A protein surface made of β-strand, helices and loops poses a mixed chemical problem: a partner must replace the water around its polar groups while fitting the shape of its nonpolar ones. Here that surface belongs to an acetyltransferase of the GNAT family, and the partner is a 74-residue minibinder. All structures and effects on binding described here are computed, not measured.

Target sequence: MTYGVRWAHSDEASSVADLLSAFHREFDAPTPEHAVLTDRVTQLLRQDTTWALVAGKPACALALVTVRTNVWHPGGVALLDELYVAPDRRGQGIGSAMMTELARRVRAEGIGLLEVNVDEPDVDAIRFYERHCFLASEPGSSDRAFYLWQEFCAGRMRP

Starting binder: SDEETVREYVRLGLVTEEQAARHEGIAYIEDEDGNLLSVIVLARYPGEEDEDPAEPVVIPATDPRLIAYLAALQ

Here is the predicted structure of the unmutated complex.
Amino acid sequence: MTYGVRWAHSDEASSVADLLSAFHREFDAPTPEHAVLTDRVTQLLRQDTTWALVAGKPACALALVTVRTNVWHPGGVALLDELYVAPDRRGQGIGSAMMTELARRVRAEGIGLLEVNVDEPDVDAIRFYERHCFLASEPGSSDRAFYLWQEFCAGRMRP
Amino acid sequence: SDEETVREYVRLGLVTEEQAARHEGIAYIEDEDGNLLSVIVLARYPGEEDEDPAEPVVIPATDPRLIAYLAALQ
Repeated sequence: MTYGVRWAHSDEASSVADLLSAFHREFDAPTPEHAVLTDRVTQLLRQDTTWALVAGKPACALALVTVRTNVWHPGGVALLDELYVAPDRRGQGIGSAMMTELARRVRAEGIGLLEVNVDEPDVDAIRFYERHCFLASEPGSSDRAFYLWQEFCAGRMRP
Repeated sequence: SDEETVREYVRLGLVTEEQAARHEGIAYIEDEDGNLLSVIVLARYPGEEDEDPAEPVVIPATDPRLIAYLAALQ
């Protein structure tokens, strides 16, 4: 099985928005109008702190990454915000290829930490990330950190 | 096929026999215009906690052995 993996630029924002919309539709989540989402993705991809990695022609998979400054990591911290592979393309190593290229770039840019948040019941996703050397706890400990959030009404883009 | 390609990579010294036996597929990293930048031979991760994870093999598009192989396919 053969596919290309590439970093998307702002002129590909419509394709990225299509994949984000497809991801949300799979889970019946509300999604902004395509034009609104495309515009937001365009703005984000013009910044060097948002990265989009896509696979396939036409694109069938997406990894969306935010890089933030951090007091302990001078090169920054990367957060994998979204990882999506179209249902008919799953099980073909596409997610692993994207994670491999993401790790390469993280190292090449001197970023000290790569993070992802995973829901506890999603045992397949947890297993996938563990295969890619993500840790849920410090070595020698079974204690885990929790992702906790508080939503403010005006802080998130809504449909 | 991926199996044939990986066997040729072994013959050319781009991957070892062990890396080929553990492969899970081949990905091509491309620039915006579709030009090849590198080839990744993906490693099958073990399903058991006590096995070491296999590292993927990254072959840059500038590797002369890969260049020669790709040229021979034309």

At the start, the binder's first strand pairs with a target strand, Tyr28 and Glu30 forming backbone hydrogen bonds to the target's Tyr3 and Val5. Its second strand lays Ile40 and Leu42 against the helix carrying the target's Ser96, Ala97 and Thr100. Each candidate is made from the best design so far and compared with it.

With E30N, the binder likely ranks below the starting design. Its Glu30 both pairs with the target's Val5 and forms a salt bridge to Lys57. Asparagine lacks the charge and is a poor strand former, but no reliable pose emerges to show which matters.

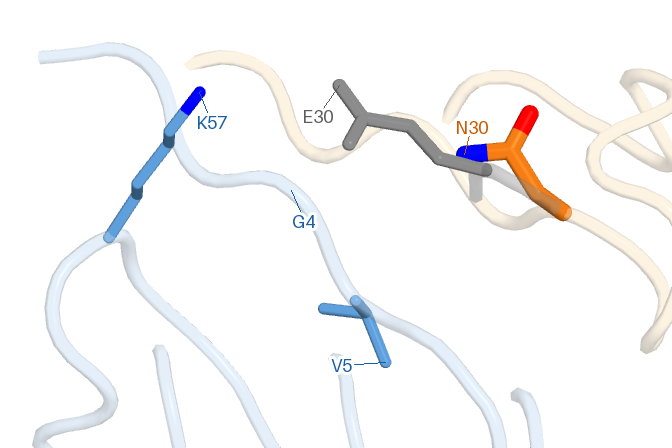
E30N near the target's Gly4, Val5 and Lys57, with the old side chain gray, the new one orange and target residues blue. Each close-up shows one of several predicted models, with close polar atoms joined by dashes; a bond that most other predictions lack is treated as absent in the text.

With E30L installed, the binder is expected to prove equivalent, although its placement is uncertain. Leucine cannot form the salt bridge either, which suggests that the charge is dispensable if the side chain suits a strand.

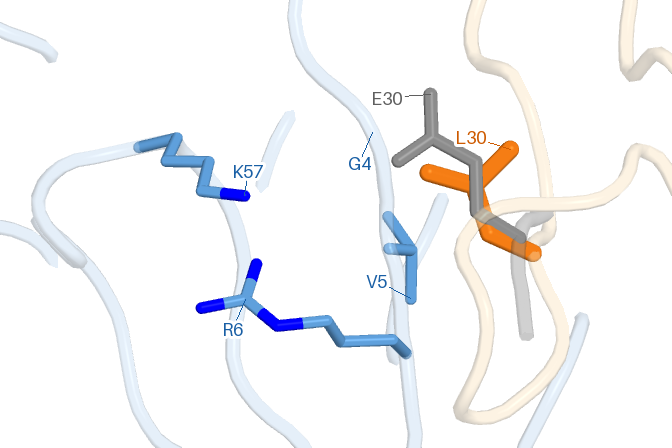
E30L beside the target's Val5, Arg6 and Lys57.

The predicted effect of I40R on binding is detrimental. The binder's Ile40 rests against the target's Thr100, and the mutant finds no dependable pose. A long, charged side chain may be a poor substitute at this compact contact.

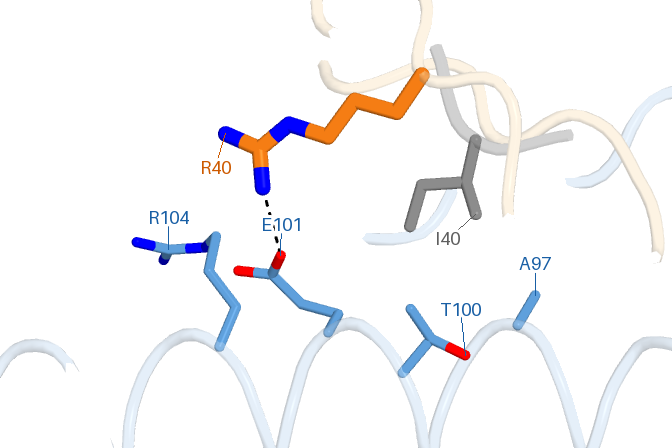
I40R with the target's Ala97, Thr100, Glu101 and Arg104.

With E30D, the binder likely ranks lower, again without a trustworthy pose. Aspartate keeps the charge but shortens its reach toward the target's Lys57. Like asparagine, it favors strands less than glutamate or leucine, a plausible common explanation.

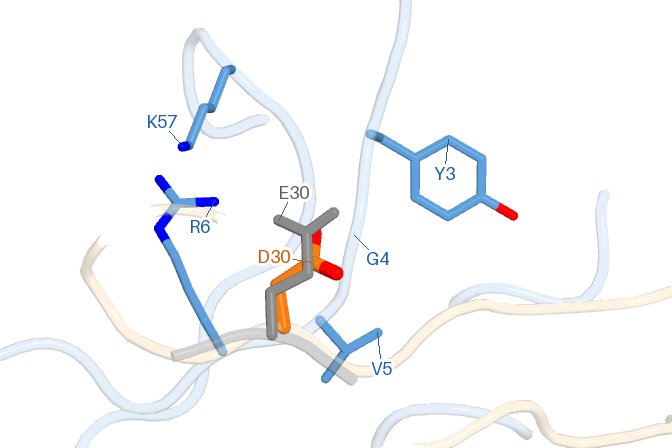
E30D near the target's Val5, Arg6 and Lys57.

With P53I installed, the binder is predicted to prove far superior, and the mutation is kept. Pro53, in a binder loop, only grazes the target's Arg131, whereas isoleucine nestles against Arg127, Phe128 and Arg131. The aromatic ring and the arginines' aliphatic stems probably offer it a nonpolar seat. Elsewhere, the binder's Ile26 gains backbone pairing with the target's Tyr3, while Glu30 gives up Lys57 and touches Arg6.

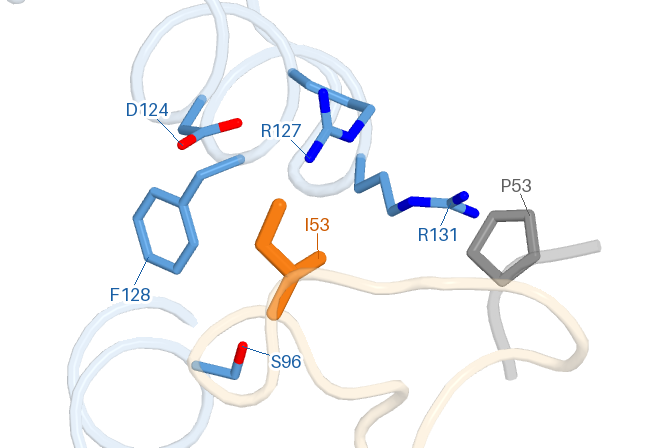
P53I with the target's Arg127, Phe128 and Arg131, the old binder laid onto the new pose.

The computed effect of E51D is neutral. The binder's loop residue trades contact with the target's Gly91 for a salt bridge to Arg127. Exposed ion pairs often barely repay the cost of shedding water, which may apply here. Glu51 stays.

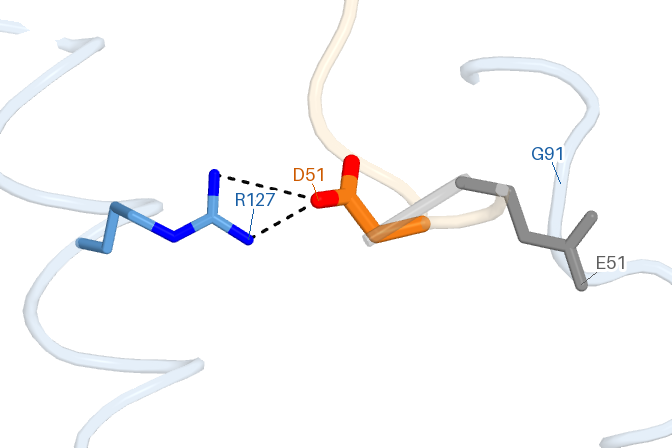
E51D with the target's Gly91 and Arg127.

With L42Y+I53D, the binder likely ranks far below the best design so far, and no convincing pose remains. Tyrosine may crowd the target's Gly93, Ser96 and Ala97, where leucine fits, while aspartate puts a charge in isoleucine's place beside Phe128. Either or both could be responsible.

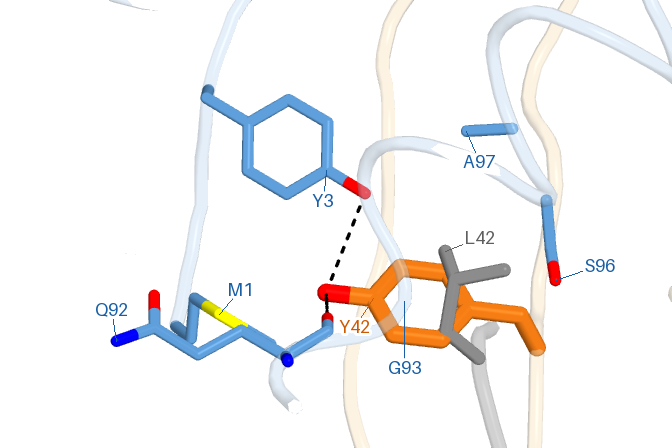
L42Y near the target's Gly93, Ser96 and Ala97.

With E48P+E51K installed, the binder is expected to prove inferior. Proline removes the salt bridges from the binder's Glu48 to the target's Arg127 and Arg131, while Lys51 leaves Gly91 and pairs with Glu130. The pose shifts, and the binder's Ile26 loses its backbone bonds to Met1 and Tyr3. Together, the mutations make the loop less acidic, which plausibly suits the target's arginines less well.

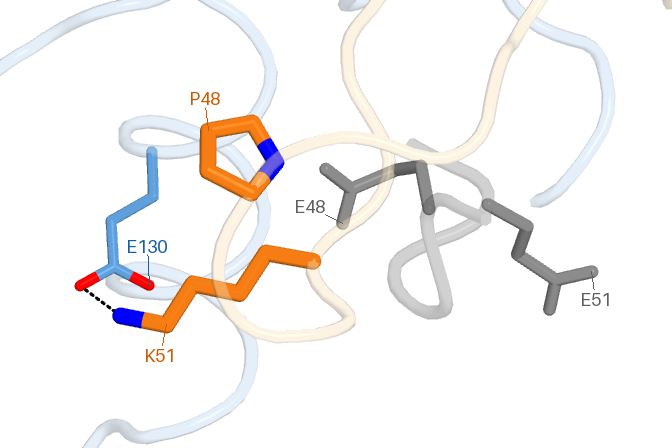
E48P+E51K with the target's Glu130, the old binder laid onto the new pose.

The modelled effect of D52N on binding is neutral. This binder loop residue loses contact with the target's Arg90 but still hydrogen-bonds to the backbone of Gly91. An amide can evidently serve here, and Asp52 is retained.

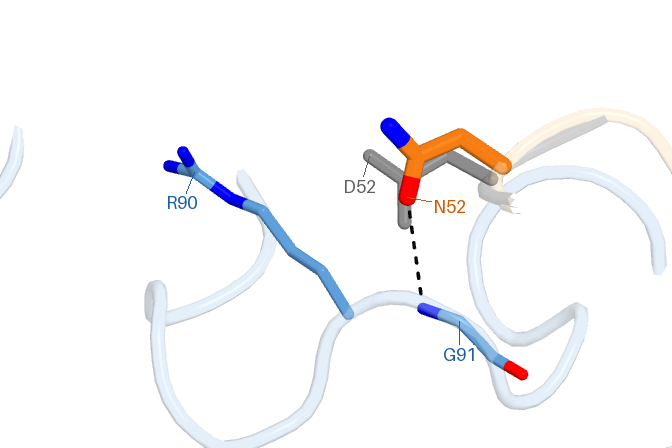
D52N beside the target's Arg90 and Gly91.

With E30Y, the binder likely ranks above the best design so far, and takes its place. Tyrosine keeps glutamate's contacts with the target's Val5 and Arg6 and extends the backbone pairing to Trp7. Just beyond it, the binder's Glu32 gains a backbone hydrogen bond with His9 while losing a salt bridge to Arg104. Tyrosine's preference for strands may steady this end of the pairing, consistent with the earlier mutations here.

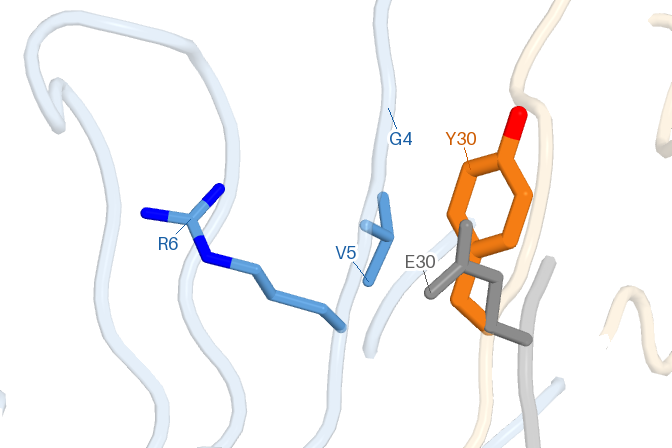
E30Y alongside the target's Gly4, Val5 and Arg6.

With E24I+G25A installed, the binder is predicted to prove superior, and both mutations are carried forward. At the start of its first strand, Ile24 touches the target's Gln92 as glutamate did. Ala25 sits against Met1, Tyr3 and Gln92, which glycine only brushes. The methyl group may fill a small gap and isoleucine may stiffen the strand, but their contributions cannot be separated.

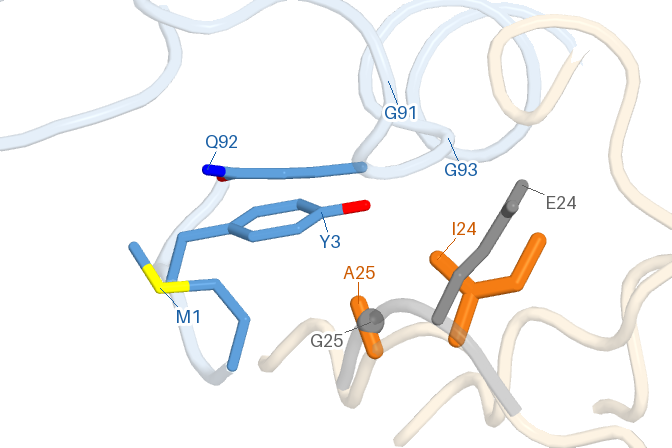
E24I+G25A with the target's Met1, Tyr3 and Gln92.

The predicted effect of I26D+I40H is detrimental. The binder's Asp26 preserves the backbone bonds to the target's Met1 and Tyr3, and His40 reaches Ala97 and Glu101 as well as Thr100, though Leu42 loses touch with Ser96. Aspartate's poor fit to a strand, or a polar ring against the helix, may outweigh the added contacts.

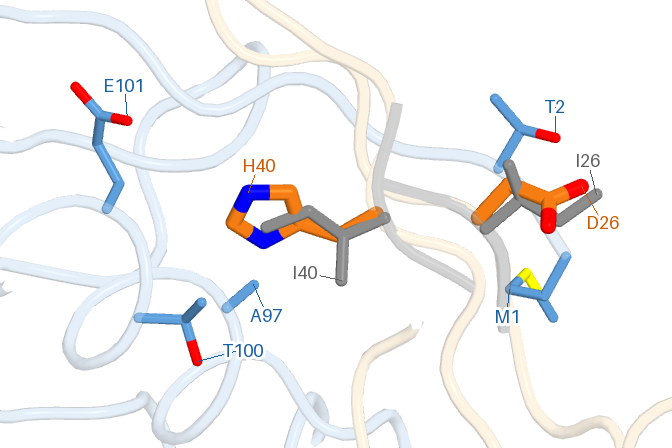
I26D+I40H with the target's Met1, Thr2, Ala97, Thr100 and Glu101.

With A25M, the binder likely ranks far lower. Methionine still touches the target's Met1 and Tyr3 but exchanges Gln92 for Ile94, and the binder's Ala27 loses contact with Tyr3. The space that accepts a methyl group seems too tight for a long side chain.

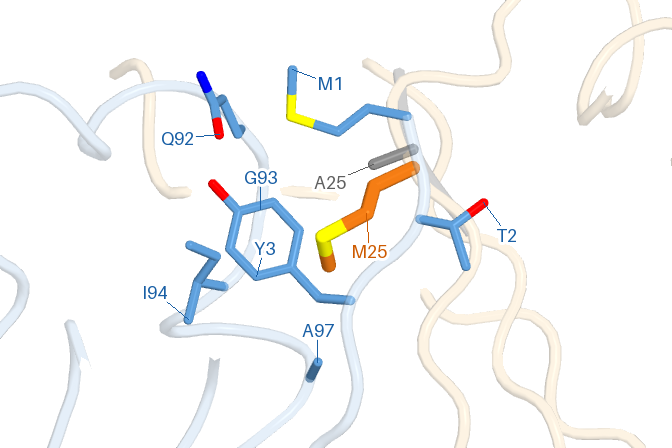
A25M among the target's Met1, Tyr3, Gln92 and Ile94.

With D33R installed, the binder is expected to prove equivalent. Its Asp33 lies in a loop at the fringe of the target's His9, and arginine finds no lasting partner. Neighboring Glu32 loses its hold on His9, apparently at little cost. Asp33 remains.

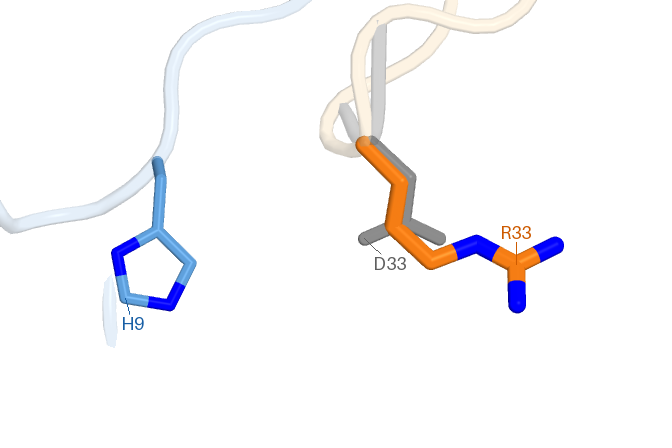
D33R near the target's His9.

The computed effect of I24V+E32D on binding is detrimental. Both binder side chains become shorter. Val24 still meets the target's Gln92, and Asp32 hydrogen-bonds to His9 but no longer touches Trp7. The binder's Tyr30 also loses Arg6 and its backbone bond to Trp7. Fraying of the strand pairing is a plausible cause, though neither mutation is tested alone.

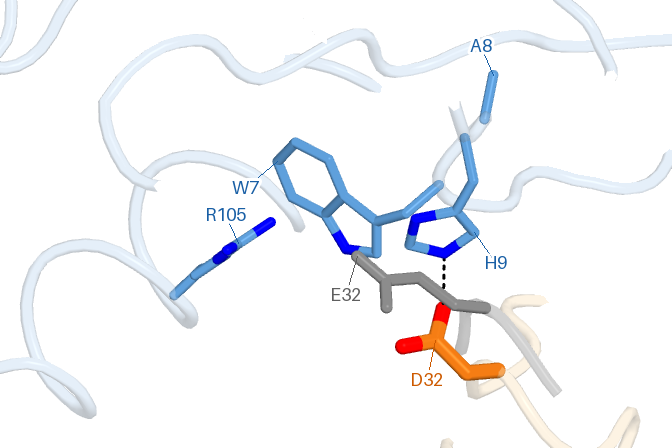
E32D near the target's Trp7, Ala8 and His9.

With D2S, the binder likely ranks alongside the best design so far. In the binder's first helix, serine reproduces aspartate's contact with the target's Met1 and the hydrogen bond to its backbone, so the charge appears unnecessary. Asp2 stays.

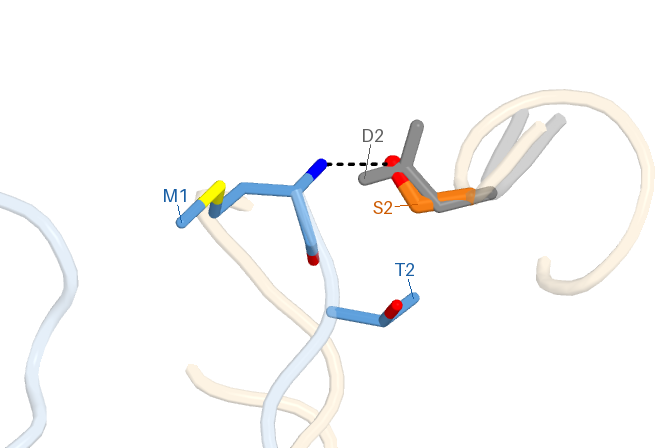
D2S beside the target's Met1 and Thr2.

The best design overall carries E24I+G25A+E30Y+P53I. It is predicted to bind far better than the starting design, with a confidently modelled interface.

Final binder: SDEETVREYVRLGLVTEEQAARHIAIAYIYDEDGNLLSVIVLARYPGEEDEDIAEPVVIPATDPRLIAYLAALQ

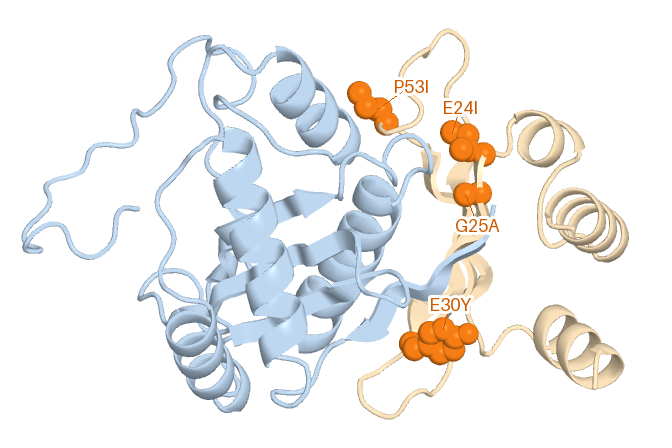
The final complex, with the target pale blue, the binder pale orange and the side chains that differ from the start shown as orange spheres.

For this target, the predictions favor a binder strand that pairs with the backbone from Met1 to Trp7, through binder positions 26, 28 and 30. Strand-forming residues suit it, notably tyrosine at 30, where asparagine and aspartate are best avoided. Isoleucine at 24 with alanine at 25 fits near the target's Gln92 and Tyr3, whereas methionine at 25 appears too large.

The predictions also favor a branched nonpolar side chain at binder position 53, seated against the target's Arg127, Phe128 and Arg131. They support keeping the binder's Ile40 against the target helix and avoiding arginine there. More tentatively, since the evidence comes from paired mutations, they support keeping Leu42, Glu32 and an acidic loop with Glu48 facing the target's arginines. Binder positions 2, 33, 51 and 52 tolerate some polar substitutions, and a new salt bridge does not by itself improve predicted binding.